Antibody Fv design against cobalamin synthesis protein P47K

The binder, an antibody Fv, covers a helix and the neighboring strands of cobalamin synthesis protein P47K from Betaproteobacteria. This surface is largely hydrophobic, with charged and polar side chains scattered across it.

Target sequence: MHHHRDDIHSFVFESERAFDPMKLERYIGSLTSVYGPDMLRYKGVLYLDGVDRRVVFQGVHMLAVSDALDPWGTRTPSSKIVFIGRNLPEEAICRGLATCLVR

Starting Fv sequence: VH: EVQLQQPGPVLVKPGPSVKISCKASGFFFFLLWGHWVKQSHGKSLEWIGLVFTFGLPTYYNQQFKGKATLTVDTSSSTAYMDLNSLTSEDSAVYYCTRIPLFLFVFSVWGTGTTVTVSS VL: QIVLTQSPALMAASPGEKVTITCSVSSSSKVKMYHWYQQKSETSPKPWIYGTSNLESGVPVRFSGSGSGTSYSLTISSMEAEDAATYYCQQRKGYHGTFGGGTKLEIK

Structure prediction before any mutation:
Amino acid sequence: MHHHRDDIHSFVFESERAFDPMKLERYIGSLTSVYGPDMLRYKGVLYLDGVDRRVVFQGVHMLAVSDALDPWGTRTPSSKIVFIGRNLPEEAICRGLATCLVR
Amino acid sequence: EVQLQQPGPVLVKPGPSVKISCKASGFFFFLLWGHWVKQSHGKSLEWIGLVFTFGLPTYYNQQFKGKATLTVDTSSSTAYMDLNSLTSEDSAVYYCTRIPLFLFVFSVWGTGTTVTVSS
Amino acid sequence: QIVLTQSPALMAASPGEKVTITCSVSSSSKVKMYHWYQQKSETSPKPWIYGTSNLESGVPVRFSGSGSGTSYSLTISSMEAEDAATYYCQQRKGYHGTFGGGTKLEIK
Repeated sequence: MHHHRDDIHSFVFESERAFDPMKLERYIGSLTSVYGPDMLRYKGVLYLDGVDRRVVFQGVHMLAVSDALDPWGTRTPSSKIVFIGRNLPEEAICRGLATCLVR
Repeated sequence: EVQLQQPGPVLVKPGPSVKISCKASGFFFFLLWGHWVKQSHGKSLEWIGLVFTFGLPTYYNQQFKGKATLTVDTSSSTAYMDLNSLTSEDSAVYYCTRIPLFLFVFSVWGTGTTVTVSS
Repeated sequence: QIVLTQSPALMAASPGEKVTITCSVSSSSKVKMYHWYQQKSETSPKPWIYGTSNLESGVPVRFSGSGSGTSYSLTISSMEAEDAATYYCQQRKGYHGTFGGGTKLEIK
């Protein structure tokens, strides 16, 4: 019996468009509800509409948390989220995340 | 829209425990189910702790460790707080509340349960 | 041990008056966020201002929030009777949130 690294995949979502916080929350809730057991790690820094701070987001399986960091200041705001998991539907997840962007 | 329903006022004697429910209605699942807050006689709000779904660890304000026990029944969408060893110091309004994952504010509050511990 | 001191603890204002409520924090950092809640008698607190200056949906535009470092404020540009309530500031970092002692605002 062989288990290769190809059972575990990673991918990245990036955007300079802000997320709508409520849409993103609903989407993450749905995503973890369906794929949580196979989501081994997910983490990122988020650019949220109406939030002047860099926001960290991370989780394992069904457990997700977020916290506000320092202000963006002079940095160009952007989001970057890394997902690591088993058989995750990368294209569908990235499309779902894209529907949560405001501009 | 999420709503949090709590029981009405309860009058209890010192010594035993009381269990207060918080039933969520409306759809969504967060891994962080919610928080509990104590409010003594129209004054400060004190964070008691938080509870996660799916049997994940509960986190307590240090001042409430041993006093409060927080649990959740995911299948009924109901959280519970047990207050033990009741004294007059436990008389307060107790709220359950939820924080949206990305807005960082207690945005949904329960109706509140007034606990009166009579001597 | 974070202490949030609200000032004043109690005040009254006439209709049309400008109101400023302050929240002083014993220590701060760039990773902490500050929120305001409105609570009327016999009801649960309502989120009012989040992230220092962002009004919650449905909050009248006469409300504003500001601040940085260890000093934060909630301002009502022109007092209305419906604004009589108790206002709480909150500092939040991670799972922990610390509330101020409240400012009771009465209409005169």

All structures and binding effects here are predictions, and none has been measured. Residues are numbered sequentially along each chain. In the starting model, the third heavy-chain loop (CDR-H3) lies against both the target helix, around P21 to I28, and the target strand around S66, while the light chain sits near target G50, R53 and L69.

The first candidate combines heavy-chain F30W+L101V with light-chain Y50E+Y95H. Heavy-chain L101 lies against target E25, A64, V65 and S66, with backbone hydrogen bonds to E25 and S66, and heavy-chain F30 grazes E25. Light-chain Y50 just reaches target G50, and light-chain Y95 rests on target V65. The candidate is expected to be a weaker binder than the starting design and is set aside. It cannot be placed reliably on the target, so contacts do not reveal which substitution is responsible.

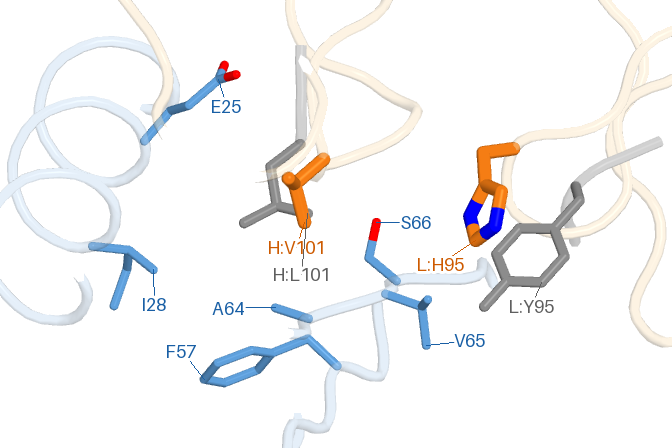
Heavy-chain L101V and light-chain Y95H near target E25, V65 and S66, with old side chains in gray, new ones in orange and target residues in blue. These views use one predicted model apiece and draw its polar contacts as dashes; the discussion ignores those that don't recur across predictions.

Heavy-chain F104V replaces a CDR-H3 ring that lies across target V55, S66 and D67. Predicted affinity decreases sharply, and F104 stays. No dependable binding arrangement emerges. Valine is also hydrophobic, but is probably too short to cover the strand surface that the ring spans.

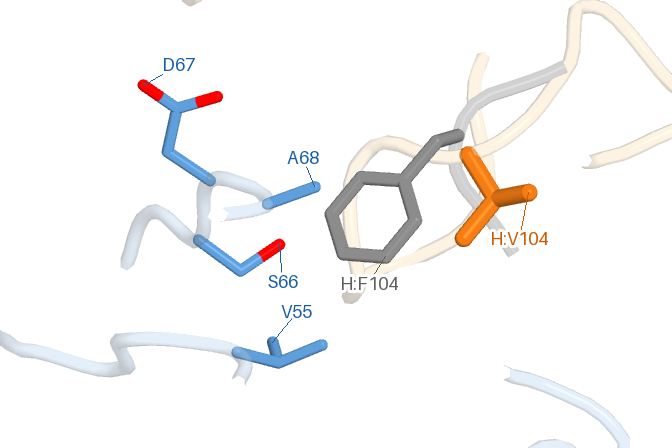
Heavy-chain F104V, overlaid on the earlier design's pose, beside target V55, S66, D67 and A68.

Heavy-chain L103V shortens the adjacent residue, which touches target P21 and M22 at the start of the helix. The candidate is about level with the starting design by the score, and is not adopted. Valine keeps the contact with M22 and gives up P21, which suggests that reaching P21 from this position adds little.

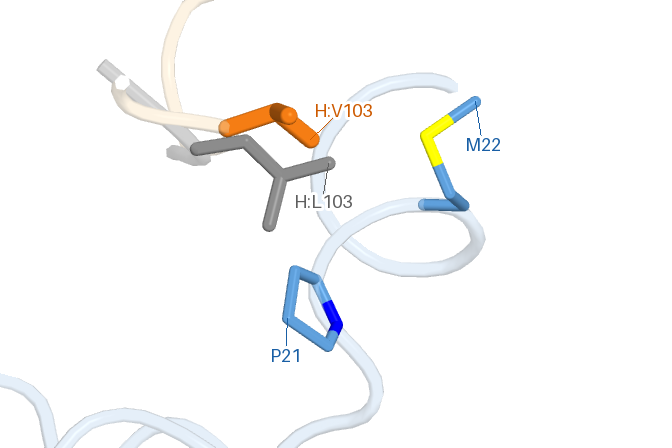
Heavy-chain L103V beside target P21 and M22.

Light-chain V31K puts a long, positively charged side chain in CDR-L1, where valine leans on target L69. The candidate is expected to be a much stronger binder and becomes the best design so far. The lysine itself makes no lasting contact in this model, and light-chain K32 loses its backbone hydrogen bond to target R53. The gains lie elsewhere: heavy-chain F28 meets target G29 and S30, and heavy-chain F30 meets target I28. The Fv may settle differently against the helix, but the local contacts do not explain the gain.

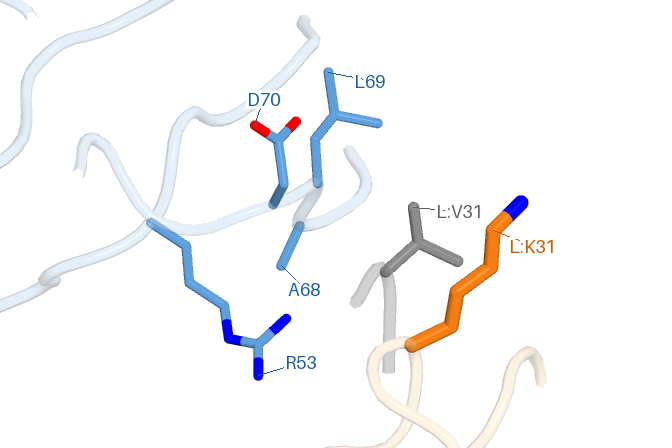
Light-chain V31K near target R53, A68, L69 and D70.

Heavy-chain F102M alters the CDR-H3 residue that sits between the helix and the strands, among target L24, E25, I28, L46 and F57. It is strongly disfavored by the calculation and is dropped. The model cannot settle on how this candidate docks. Flexible methionine probably fills this mostly hydrophobic pocket less well than a broad, rigid ring.

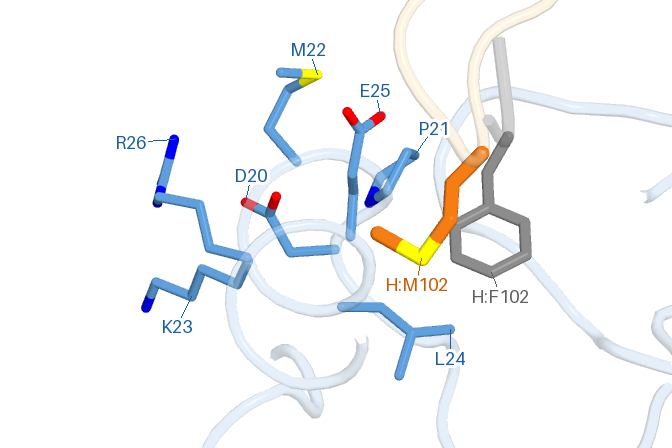
Heavy-chain F102M, overlaid on the earlier design's pose, near target P21, L24 and E25.

The next candidate joins heavy-chain L31I+L101F+F104D to light-chain M33A. Heavy-chain L31 shares a backbone hydrogen bond with target A64 and touches V65. Heavy-chain L101 contacts target E25, V65 and S66, heavy-chain F104 covers target V55, D67 and A68, and light-chain M33 rests on target R53. The combination is far inferior by the score and is not kept. Its placement on the target is uncertain. An aspartate next to target D67 could both remove packing and bring like charges together, though its effect cannot be separated from the rest.

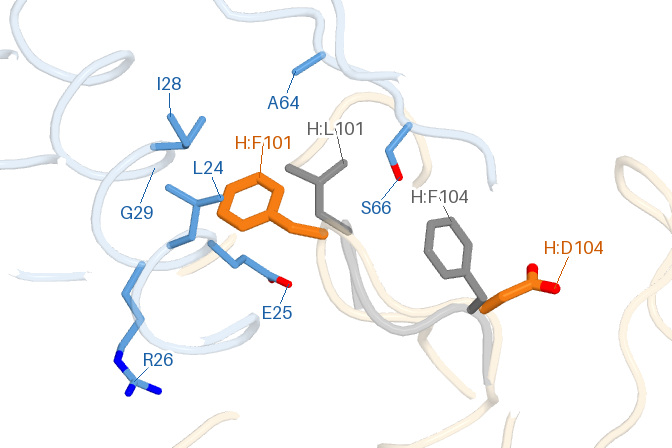
Heavy-chain L101F+F104D, overlaid on the earlier design's pose, with target E25, I28, A64 and S66.

Heavy-chain P100H replaces a CDR-H3 proline that touches target M22. Predicted affinity increases, and the substitution joins light-chain V31K in the best design so far. Histidine hydrogen bonds to the backbone of target P21 and lies against P21, M22 and E25. A ring that offers both packing and a polar partner plausibly suits the start of the helix. Other contacts shift too: light-chain hydrogen bonds to target R53 and G50 return and heavy-chain F27 reaches target G29, while the losses include the bond between heavy-chain L31 and target A64.

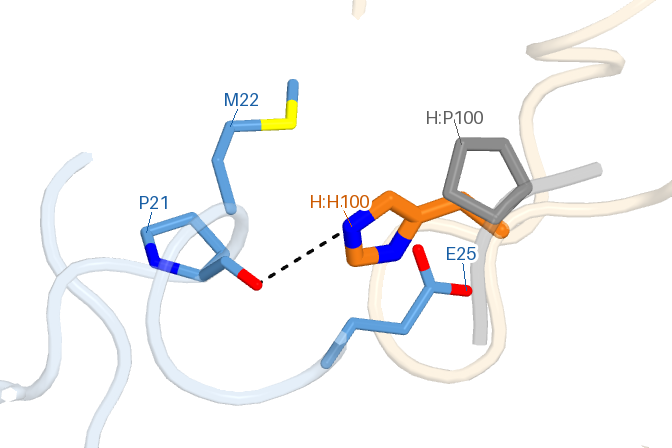
Heavy-chain P100H beside target P21, M22 and E25.

Light-chain G94Y adds a large ring in CDR-L3, where glycine now only brushes target D67. The substitution is expected to hurt, so glycine remains. Tyrosine does rest against D67, and the contacts alone do not account for the loss. The loop may need the backbone freedom of glycine.

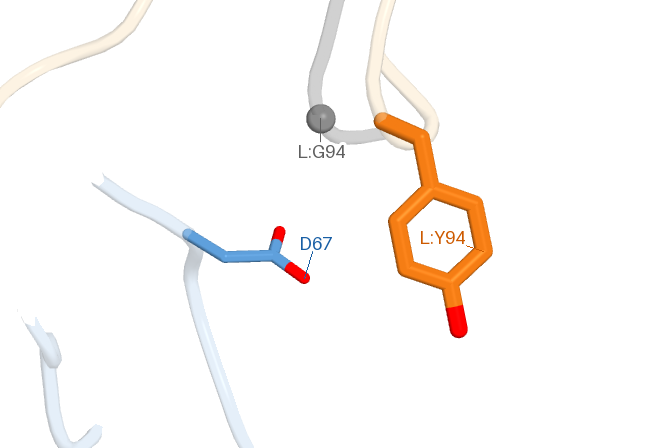
Light-chain G94Y beside target D67.

Heavy-chain F27L+L32G+F52Y+H100Q changes all three heavy-chain loops. Of the old residues, F27 touches target G29 and S30, H100 engages target P21, M22 and E25, and L32 and F52 have no consistent contact. The candidate is inferior by the score and is left behind. Glutamine preserves the hydrogen bond to target P21 but not the packing against it. Heavy-chain L27 and G32 make no stable contact, Y52 grazes target V65, and heavy-chain F102 loses target I28. Looser packing along the helix is a likely cause, though no single substitution can be blamed.

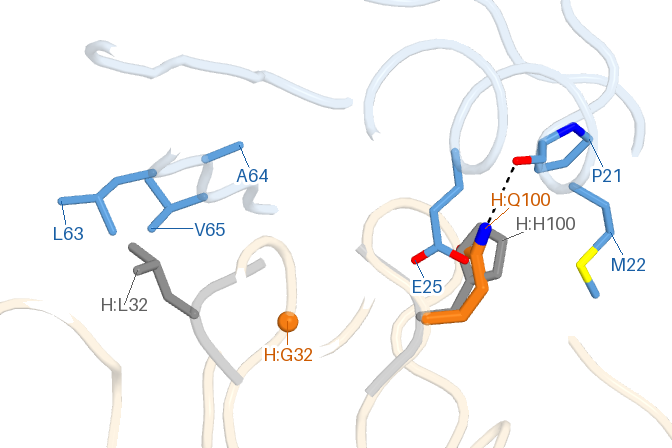
Heavy-chain L32G+H100Q with target P21, M22, E25 and L63 to V65.

Heavy-chain F102E puts a carboxylate in place of the ring nestled among target L24, E25, I28, L46 and F57. The candidate is expected to be a much weaker binder and is discarded. The calculation finds no convincing complex. Burying a negative charge among hydrophobic side chains, close to the acidic target E25, is probably costly.

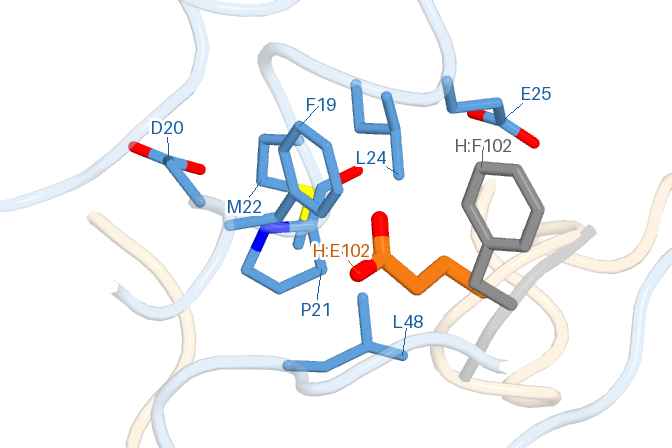
Heavy-chain F102E, overlaid on the earlier design's pose, near target P21, L24, E25 and L48.

Heavy-chain L32R+R98K+H100K+F102S falls mostly in CDR-H3. Among the old residues, R98 forms a salt bridge with target E25, H100 hydrogen bonds to target P21, F102 fills the pocket, and L32 has no regular partner. Predicted affinity decreases steeply, and the best design so far is unchanged. There is no reliable structure to inspect. Losing the ring at heavy-chain position 102 would fit the earlier results, but the other substitutions may contribute.

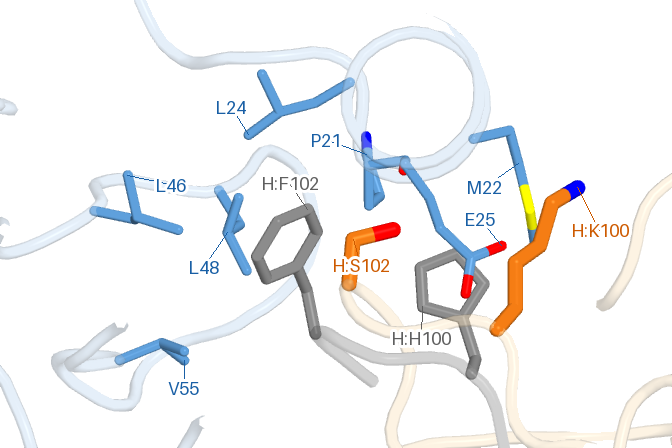
Heavy-chain H100K+F102S, overlaid on the earlier design's pose, with target P21, M22, L24, E25 and L46.

Another candidate pairs heavy-chain F29N+L101F with light-chain K32A+N54S. Heavy-chain F29 has no stable contact, while L101 lies along target E25, V65 and S66. Light-chain K32 bonds through its backbone to target R53, and light-chain N54 touches target G50 and bonds to its backbone. The set is favored by the calculation and becomes the best design so far. Heavy-chain F101 keeps the backbone bonds to target E25 and S66 and extends its packing to F57 and A64. Both light-chain hydrogen bonds survive with smaller side chains. Heavy-chain N29 skims target S33, and heavy-chain F27 loses target G29. The wider reach of F101 is a plausible source of the gain, but it is never tested alone and also appears in an earlier, strongly disfavored combination.

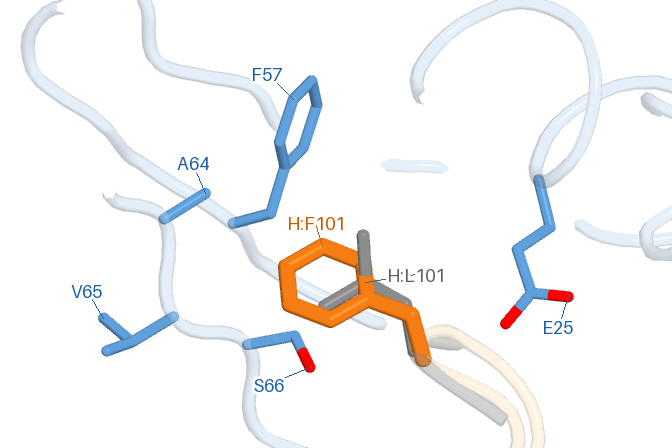
Heavy-chain L101F among target E25, F57, A64, V65 and S66.

Heavy-chain F104V is tried on this new background, where the ring covers target V55, S66, D67 and A68. It is expected to hurt greatly and is not carried forward. Valine makes no sustained contact, heavy-chain L103 loses target M22, and light-chain K31 loses the contact it has by now formed with target L69. New contacts from heavy-chain F28 to target S30 and from heavy-chain F102 to target L48 apparently do not compensate. The position seems to need a side chain large enough to reach the strands.

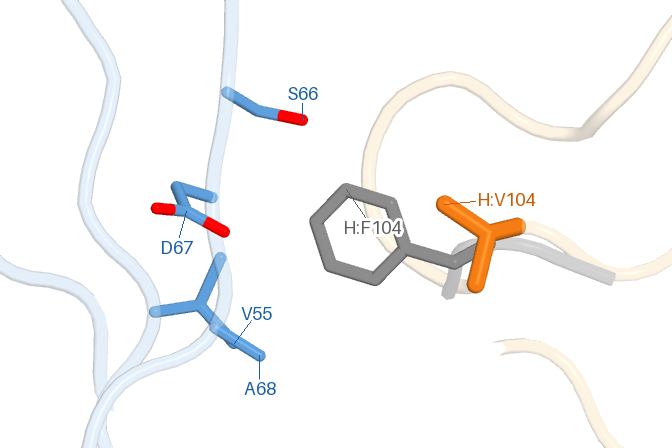
Heavy-chain F104V beside target V55, S66, D67 and A68.

Heavy-chain F28M+L31Y+F101H+F102I changes CDR-H1 and CDR-H3. Beforehand, F28 has no lasting contact, L31 grazes target A64, F101 spans target E25, F57 and A64 to S66, and F102 occupies the pocket. The candidate is strongly disfavored by the calculation and is set aside. Tyrosine gains packing on target M62, L63 and A64, while methionine finds no partner. Histidine hydrogen bonds to target E25 and S66 but loses the packing of F101. Isoleucine keeps target L24, E25 and F57 and adds L48 and a backbone bond to S66, yet misses I28 and L46. Heavy-chain L103 and F104 also lose target M22 and V55, respectively. Poorer hydrophobic packing across CDR-H3 probably outweighs the additions.

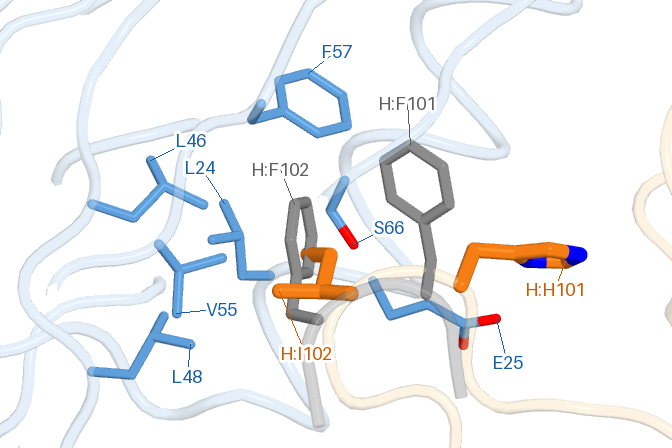
Heavy-chain F101H+F102I with target L24, E25, L46, L48, F57 and S66.

Heavy-chain F30I replaces a CDR-H1 ring that rests on target I28 and G29. Predicted affinity is essentially unchanged, and F30 is retained. Isoleucine has no consistent contact with the target, so this patch of packing appears to be dispensable.

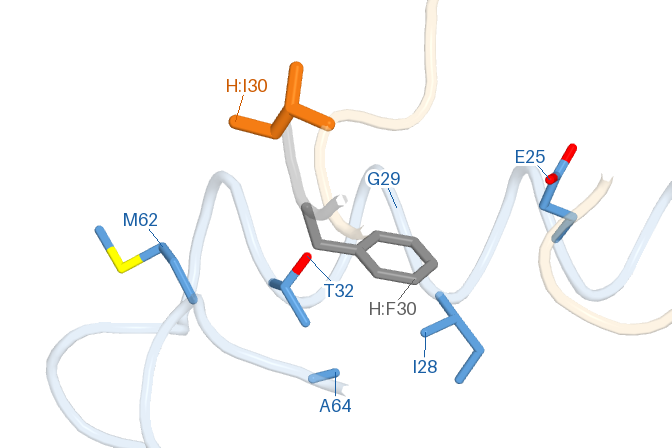
Heavy-chain F30I near target E25, I28, G29 and T32.

The best design overall carries heavy-chain F29N+P100H+L101F and light-chain V31K+K32A+N54S. It is expected to be a much stronger binder than the starting Fv, and its interface is modelled with confidence.

Final Fv sequence: VH: EVQLQQPGPVLVKPGPSVKISCKASGFFNFLLWGHWVKQSHGKSLEWIGLVFTFGLPTYYNQQFKGKATLTVDTSSSTAYMDLNSLTSEDSAVYYCTRIHFFLFVFSVWGTGTTVTVSS VL: QIVLTQSPALMAASPGEKVTITCSVSSSSKKAMYHWYQQKSETSPKPWIYGTSSLESGVPVRFSGSGSGTSYSLTISSMEAEDAATYYCQQRKGYHGTFGGGTKLEIK

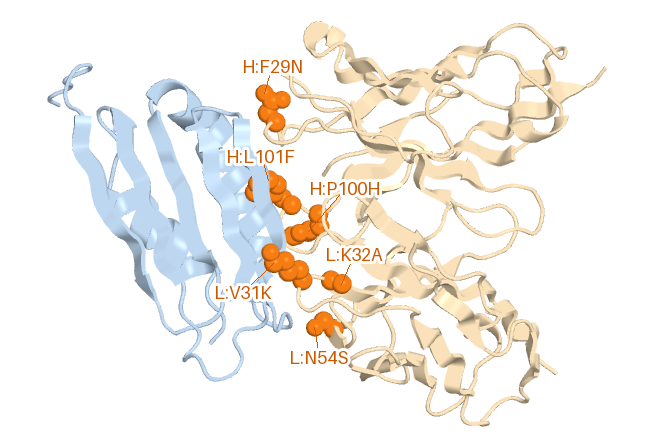
The whole final complex, with the target in pale blue, the binder in pale orange and side chains that differ from the start as orange spheres.

For this target, the predictions favor an aromatic CDR-H3 that bridges the helix and the strands. The clearest preferences are for heavy-chain F102, in the pocket lined by target L24, I28, L46 and F57, and heavy-chain F104, over target V55 and S66 to A68. Histidine is favored over proline at heavy-chain position 100, where it both packs and hydrogen bonds at target P21. Heavy-chain F101 and the salt bridge from heavy-chain R98 to target E25 belong to the best interface, though neither is tested in isolation. On the light chain, lysine is strongly favored over valine at position 31 for reasons the contacts leave open, and small residues at positions 32 and 54 suffice for the hydrogen bonds to target R53 and G50.

The predictions tolerate smaller hydrophobic residues at heavy-chain positions 30 and 103. They argue against a bulky ring at light-chain position 94 and, above all, against trading the rings at heavy-chain positions 102 and 104 for smaller, more flexible or charged side chains.